An exposed β-strand edge poses a double chemical problem: a partner must satisfy its backbone hydrogen bonds while accommodating the mixed nonpolar and charged side chains around it. Here such an edge belongs to a Klebsiella pneumoniae lipoprotein, and the partner is a 64-residue minibinder. All structures are computed, and each effect comes from comparing predicted interfaces rather than from measurement.

Target: MKYQEMKLYFDKNKGLKSVFVSADVDSSQQAYKVDDGREALALYNEEVKVLDREYGPATIKEEFIAEKGKFYQSLSACIAKQQEWYNKRLDLNKITNCSTWQRTYKKGRVTVLLYIEPRQVSKHYIYK

Starting binder: MEEEVVTLRLEDIPEEIKSVWEEVYRRPGDLGLLKQFIRLLARYNKPMKETYQEVVESIERQMR

Co-folded model of the target and the binder:
């Protein structure tokens, strides 16, 4: 599975703000029956090896699935809950047990977010 | 504080430089490589030349 799209975000006065790349994963019928996140985790783990080498250890690791055996469903449920709370103007920081699968890397002025959301593996390079 | 977006798609990259695309997306944090790649795109896509040159200048500002 290869990255098919890259987005460059910039401000004409301040310069390049961020670069975003993403890859779609797990289109097979088996992936809908067995929700273990296999393809997403495989690609994510390859990217972890690259980022660990280039940026050092992740500064933040948030790798938690609330309901075992429901990898994508758990991630989707968390996104839906965040949206519901946002719409109800509740404090998103008080959401507990929310599934997430991401790492944050920092080196110099660059922050890199590597994450899974539900059937995409994404990298977001943010420059400060 | 206007945000602008340039979207690059693999299917739109000239075959002659698709290997450079693979290097760039693997390491988007390498701004020198990214800048070089956007300069190459400007040579292959004349209608987008000015837009890609703006992106190059944007990268250069970030590198300073």
């Amino acid at each position: 599975m290869k990255y098919q799209e890259m987005k460059l975000y910039f401000d004409k006065n301040k310069g390049l703000k961020s670069v975003f790349v993403s890859a779609d994963v797990d289109s097979s019928q088996q992936a809908y029956k067995v929700d273990d996140g296999r393809e997403a985790l495989a690609l994510y783990n390859e990217e972890v090896k690259v980022l660990d080498r280039e940026y050092g250890p992740a500064t933040i690791k948030e790798e938690f699935i609330a309901e075992k055996g429901k990898f994508y469903q758990s991630l989707s449920a968390c996104i839906a809950k965040q949206q519901e709370w946002y719409n109800k103007r509740l404090d998103l920081n008080k959401i507990t047990n929310c599934s997430t699968w991401q790492r944050t890397y920092k080196k110099g002025r660059v922050t890199v977010l590597l994450y899974i959301e539900p059937r995409q593996v994404s990298k977001h390079y943010i420059y400060k | 504080m206007e945000e602008e977006v340039v979207t690059l798609r693999l299917e739109d990259i000239p075959e002659e430089i698709k290997s450079v695309w693979e290097e760039v997306y693997r390491r988007p944090g390498d701004l020198g490589l990214l800048k070089q790649f956007i300069r190459l795109l400007a040579r292959y896509n004349k209608p987008m030349k000015e837009t890609y040159q703006e992106v190059v200048e944007s990268i250069e500002r970030q590198m300073r």

The binder's strand pairs with target residues Q4 to F10, and its helices cover the adjoining sheet. Each mutant derives from the running best, initially the starting binder. Residues belong to the binder unless labelled as the target's.

In L10I+S58V, the original leucine, just past the strand, contacts target Q4, while the helix 3 serine touches target F10 and G15 and hydrogen-bonds to the target's L16 backbone. For predicted binding, the pair is neutral. I10 adds target M1, and V58 trades the hydroxyl's bond for contact with target K12, so gains and losses may cancel.

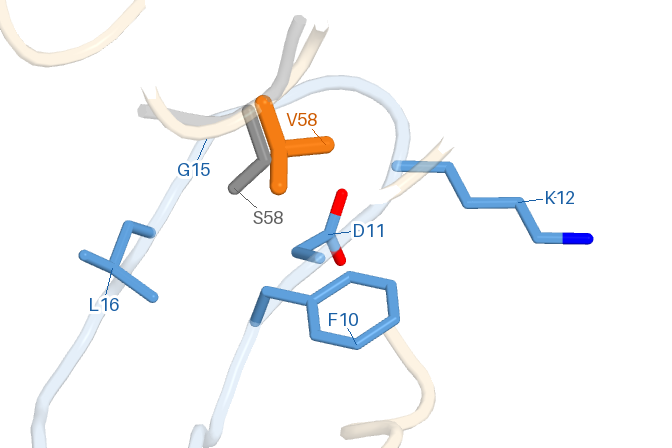
S58V beside target F10, K12, G15 and L16, with the old side chain gray, the new one orange and the target's residues blue. These views use one predicted model apiece and draw its polar contacts as dashes; the description keeps to bonds found in a majority of the models.

L34A+R61F replaces a helix 2 leucine resting on target L8 and a helix 3 arginine bonded to the target's K12 backbone. Relative to the running best, it is predicted to disfavor complex formation. A34 and F61 only graze the target, and S58 loses its backbone pairing with target L16. Lost packing, lost hydrogen bonding or both could be responsible.

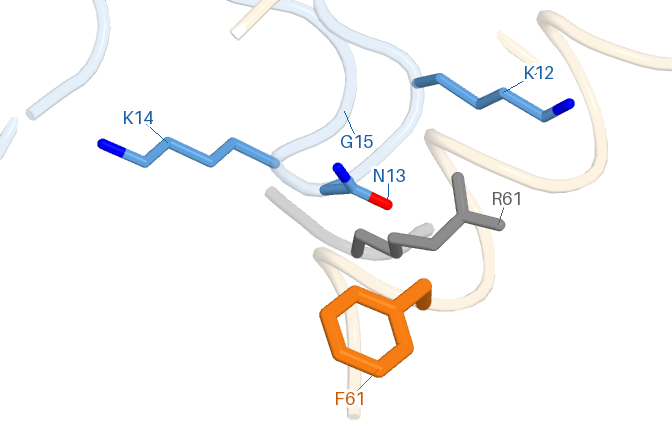
R61F near target K12, N13, K14 and G15.

E4K+R61K alters the same arginine and a strand glutamate that forms a salt bridge with target K12. The modelled complex seems just as tightly bound. The bridge disappears, but K4 stays paired with target F10, while K61 keeps the backbone bond and adds target K14 and G15. The bridge appears dispensable in this combination.

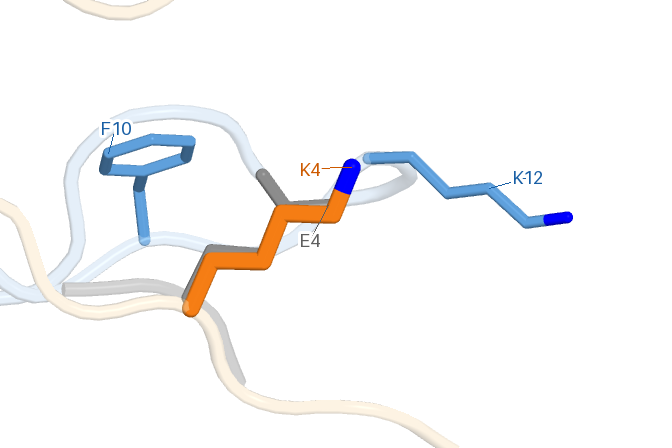
E4K beside target F10 and K12.

P28W+S58I changes S58 and a loop proline lying against target V19, V21 and Y125. The predicted interaction is weakened. W28 reaches target M6 but leaves both valines, and I58 loses the hydrogen bonds to target L16. Either larger side chain may fit poorly.

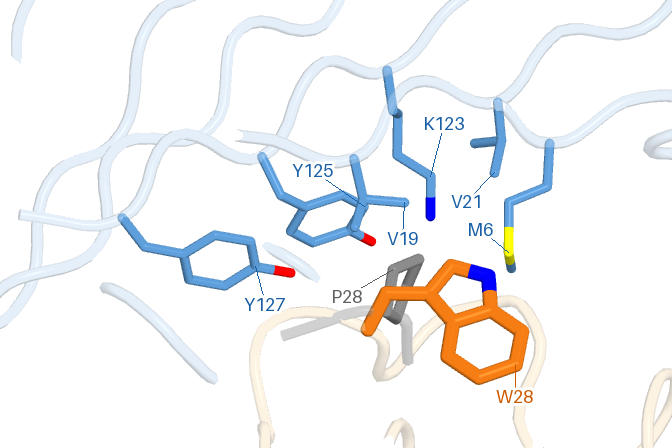
P28W among target M6, V19, V21, Y125 and Y127.

R26E reverses a helix 1 charge that only brushes target K123 and Y125. In predicted binding, this mutant underperforms the running best. E26 remains just as peripheral, so the contacts do not explain the decline.

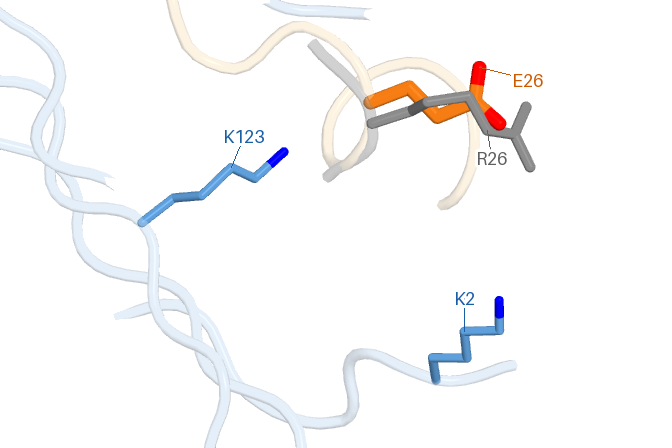
R26E near target K2 and K123.

M1Y+R27K changes the N-terminal methionine and a loop arginine, which graze target D11 and E54, respectively. As far as predicted binding goes, the pair is neutral. Y1 finds no steady contact and K27 preserves the charge near target E54, consistent with little changing at the interface.

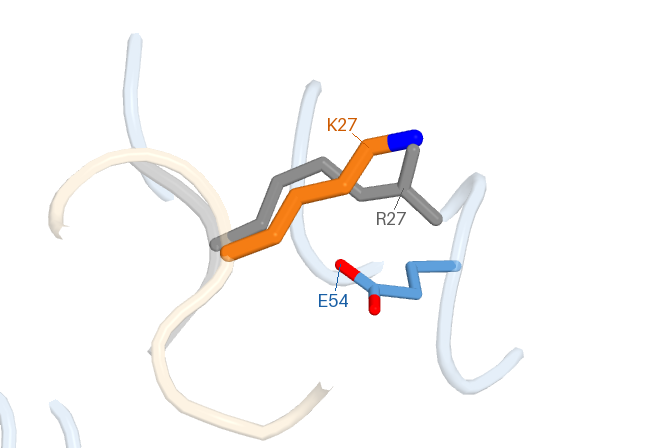
R27K near target E54.

M1G removes that same methionine side chain from the vicinity of target D11. It is predicted to favor complex formation and is carried forward into the running best. G1 has no steady contact, although I38 in helix 2 now rests on target L8. The local contacts leave the gain unexplained.

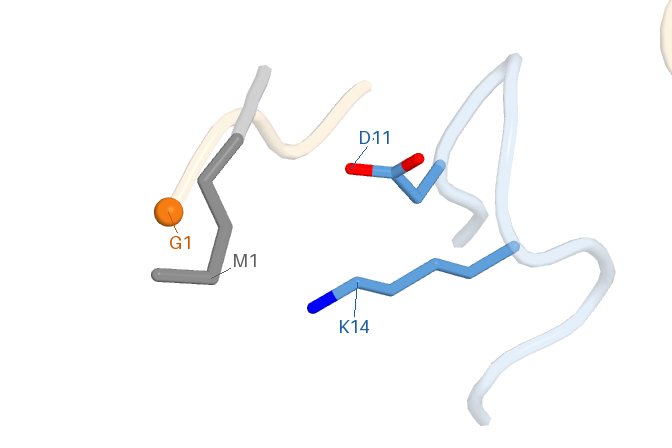
M1G near target D11 and K14.

P28Y+I38F places aromatic rings at the proline, now touching target V19 and Y125, and at the isoleucine on target L8. The modelled complex seems more loosely bound. Y28 leaves target V19 and F38 adds target M6, while L8 loses its packing on target M6 and E4 its salt bridge. The added bulk may disturb the neighbouring strand.

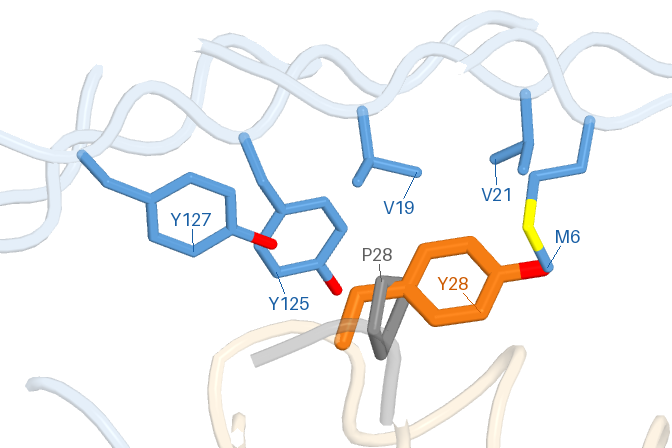
P28Y among target M6, V19, V21, Y125 and Y127.

Y25M+Q62M replaces a helix 1 tyrosine on target M1 and Y3 and a helix 3 glutamine that hydrogen-bonds to target L16 and R109 and touches target Y127. The predicted interaction is strengthened, and both mutations join the running best. M25 contacts target Y3, M6 and V21, while M62 gives up the hydrogen bonds but still packs against target L16 and Y127. Flexible nonpolar chains plausibly suit these patches, though neither mutation is tested alone.

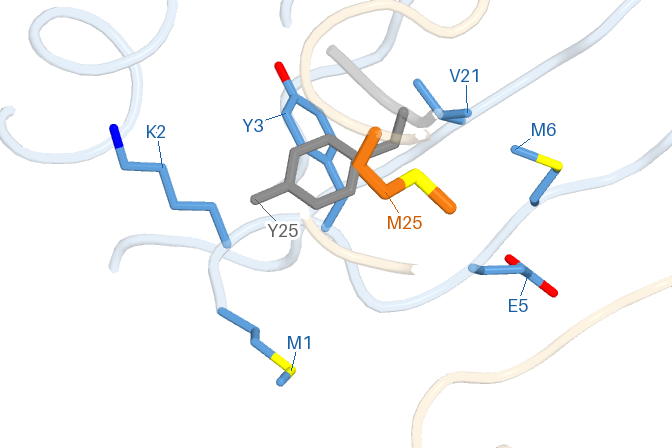
Y25M near target M1, Y3, M6 and V21.

E2L+M62E changes a loop glutamate whose backbone bonds to target D11, and the methionine on target L16 and Y127. Predicted binding parallels the running best. L2 pairs with the target's K12 backbone, and E62 exchanges contact with target L16 for a salt bridge to target R109. Position 62 thus appears to accommodate either packing or charge pairing.

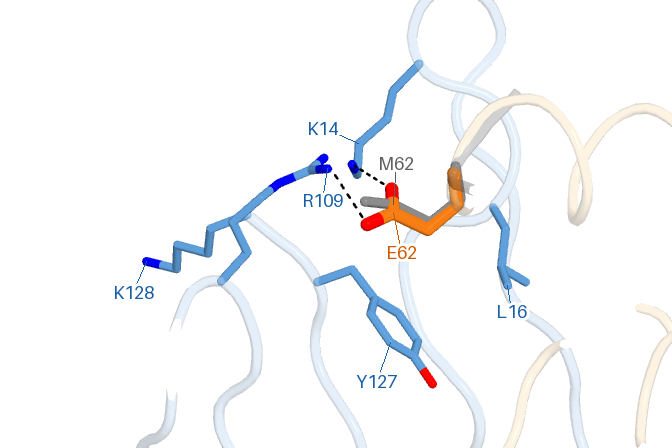
M62E near target L16, R109 and Y127.

E3I+L8V replaces a loop glutamate that touches target Y9 and forms a salt bridge with target K17, and a strand leucine on target M6. For predicted binding the pair is beneficial, and both mutations are carried forward. I3 packs against target Y9 and K17, V8 keeps its backbone pairing, and V55 gains contact with target L8. Both new residues are β-branched and may favor an extended backbone, but their contributions cannot be separated.

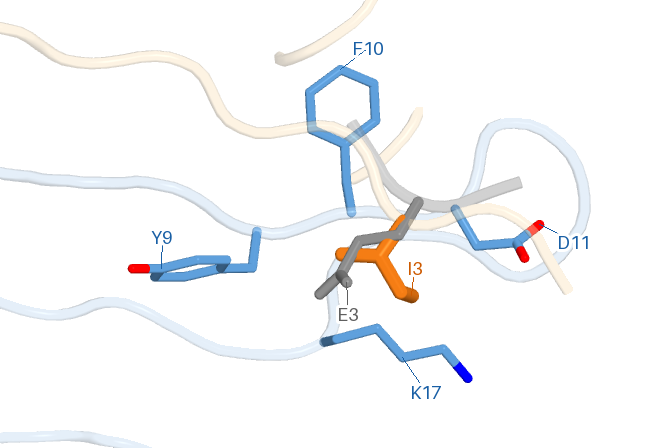
E3I near target Y9, D11 and K17.

T7L+W21Y changes a strand threonine facing target E5 and K7 and a helix 1 tryptophan spanning target Y3 through M6. It is predicted to strongly disfavor complex formation. L7 keeps the threonine's partners, whereas Y21 retains only a hydrogen bond to the target's Y3 backbone. Losing the broad indole surface is the likelier cause, although T7L may contribute.

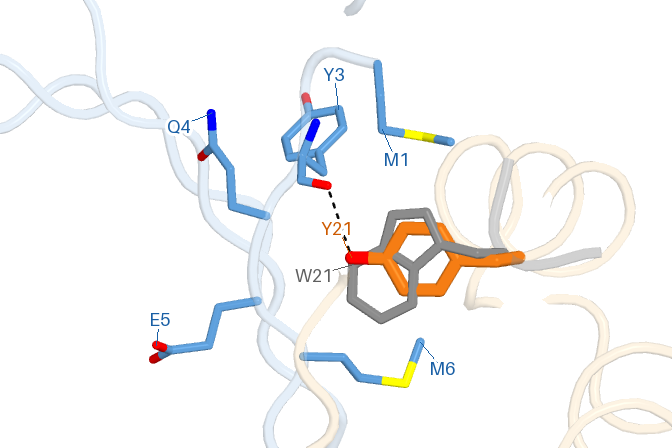
W21Y beside target Y3, Q4, E5 and M6.

R9N+P28F removes a strand arginine that forms a salt bridge with target E5, and the proline, now on target V21, K123 and Y125. The modelled complex seems far more loosely bound. N9 only grazes target Q4, F28 contacts target M6 and Y125, and W21 loses its hold on target Y3, Q4 and E5. The missing bridge and crowding by the ring are both plausible causes.

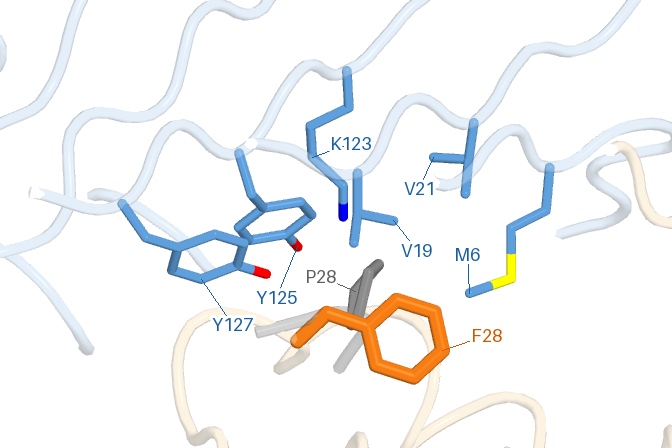
P28F among target M6, V21, K123, Y125 and Y127.

P28A alone shrinks that proline on target V21, K123 and Y125. The predicted interaction is preserved. A28 keeps target Y125 and bonds through its backbone to target Y127. Proline itself therefore seems unnecessary, and the position may simply prefer a small residue.

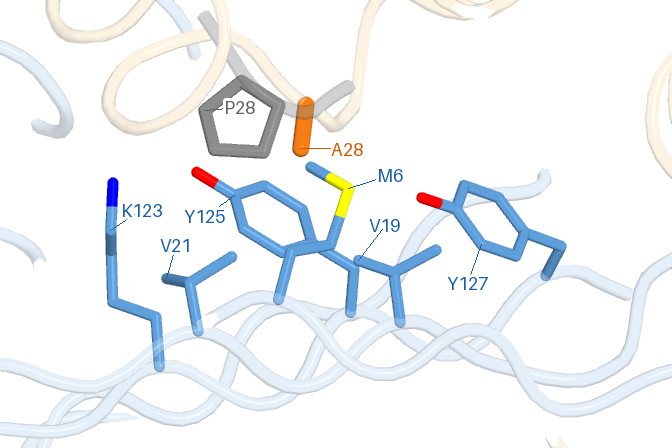
P28A among target V21, K123, Y125 and Y127.

G1E+I59L changes the terminal glycine and a helix 3 isoleucine, which make only glancing contact with target D11 and L16, respectively. Predicted binding underperforms the running best. L59 packs against target L16, and E1 forms a salt bridge with target K17 but also lies close to target D11. Repulsion between the carboxylates may outweigh the new contacts, though I59L could share responsibility.

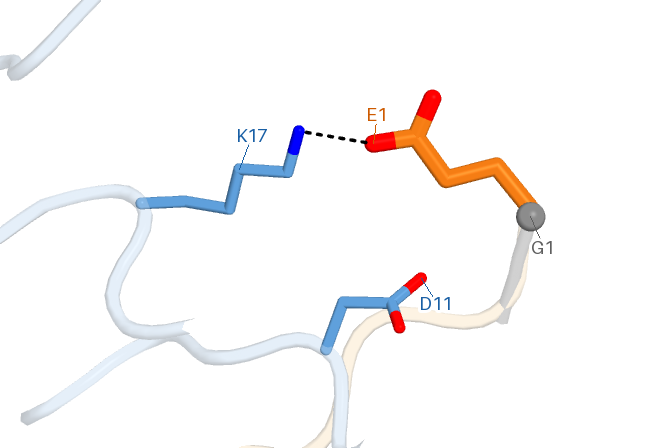
G1E near target D11 and K17.

L10I, now alone, replaces the leucine touching target M1 and Q4. Its predicted effect on binding is neutral. I10 keeps both contacts and the backbone pairing with target Q4, suggesting that either isomer fits.

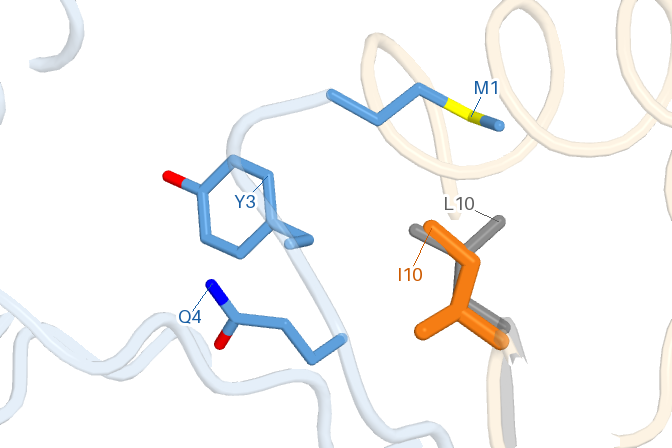
L10I beside target M1, Y3 and Q4.

K18W enlarges a helix 1 lysine resting on target M1. It is predicted to leave complex formation essentially unaffected. W18 touches only the same residue, so the larger surface apparently finds nothing more to bury.

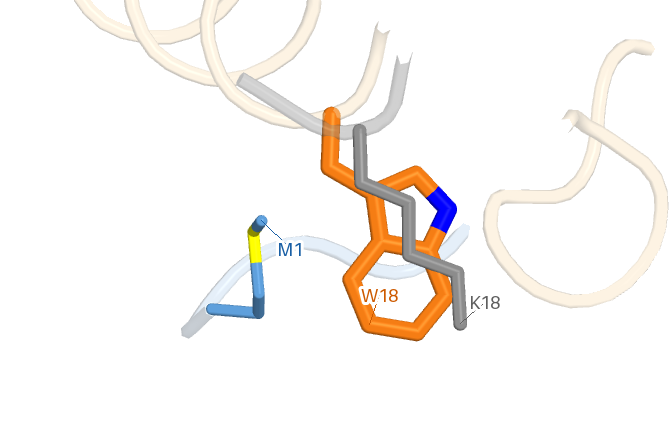
K18W beside target M1.

The best design overall carries M1G+E3I+L8V+Y25M+Q62M. It has a confidently modelled interface and is predicted to bind far better than the starting binder.

Final binder: GEIEVVTVRLEDIPEEIKSVWEEVMRRPGDLGLLKQFIRLLARYNKPMKETYQEVVESIERMMR

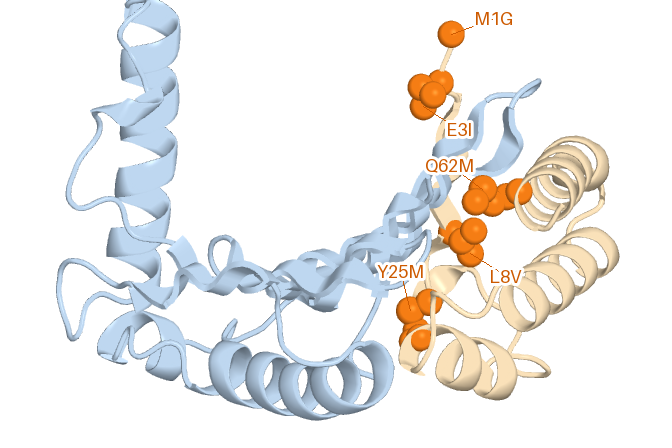
The final complex, with the target pale blue, the binder pale orange and side chains that differ from the start as orange spheres.

For this target, the predictions favor backbone pairing from binder positions 4, 6, 8 and 10 to target F10, L8, M6 and Q4, with nonpolar I3 and V8 and an arginine at position 9 opposite target E5. They favor W21 across target Y3 to M6, methionine at 25 and leucine at 34 over the nonpolar patch around target M6, and a small residue at 28 beside target Y125. In helix 3, they favor serine or valine at 58 near target F10, arginine or lysine at 61, and methionine or glutamate at 62 beside target Y127. At the N-terminus, glycine fares best.

The predictions argue against glutamate at 26. Less certainly, because the evidence comes from paired mutations, they also argue against aromatic rings at 28, smaller side chains at 21 or 34, removal of the charge at 9, and an acidic N-terminal residue beside target D11.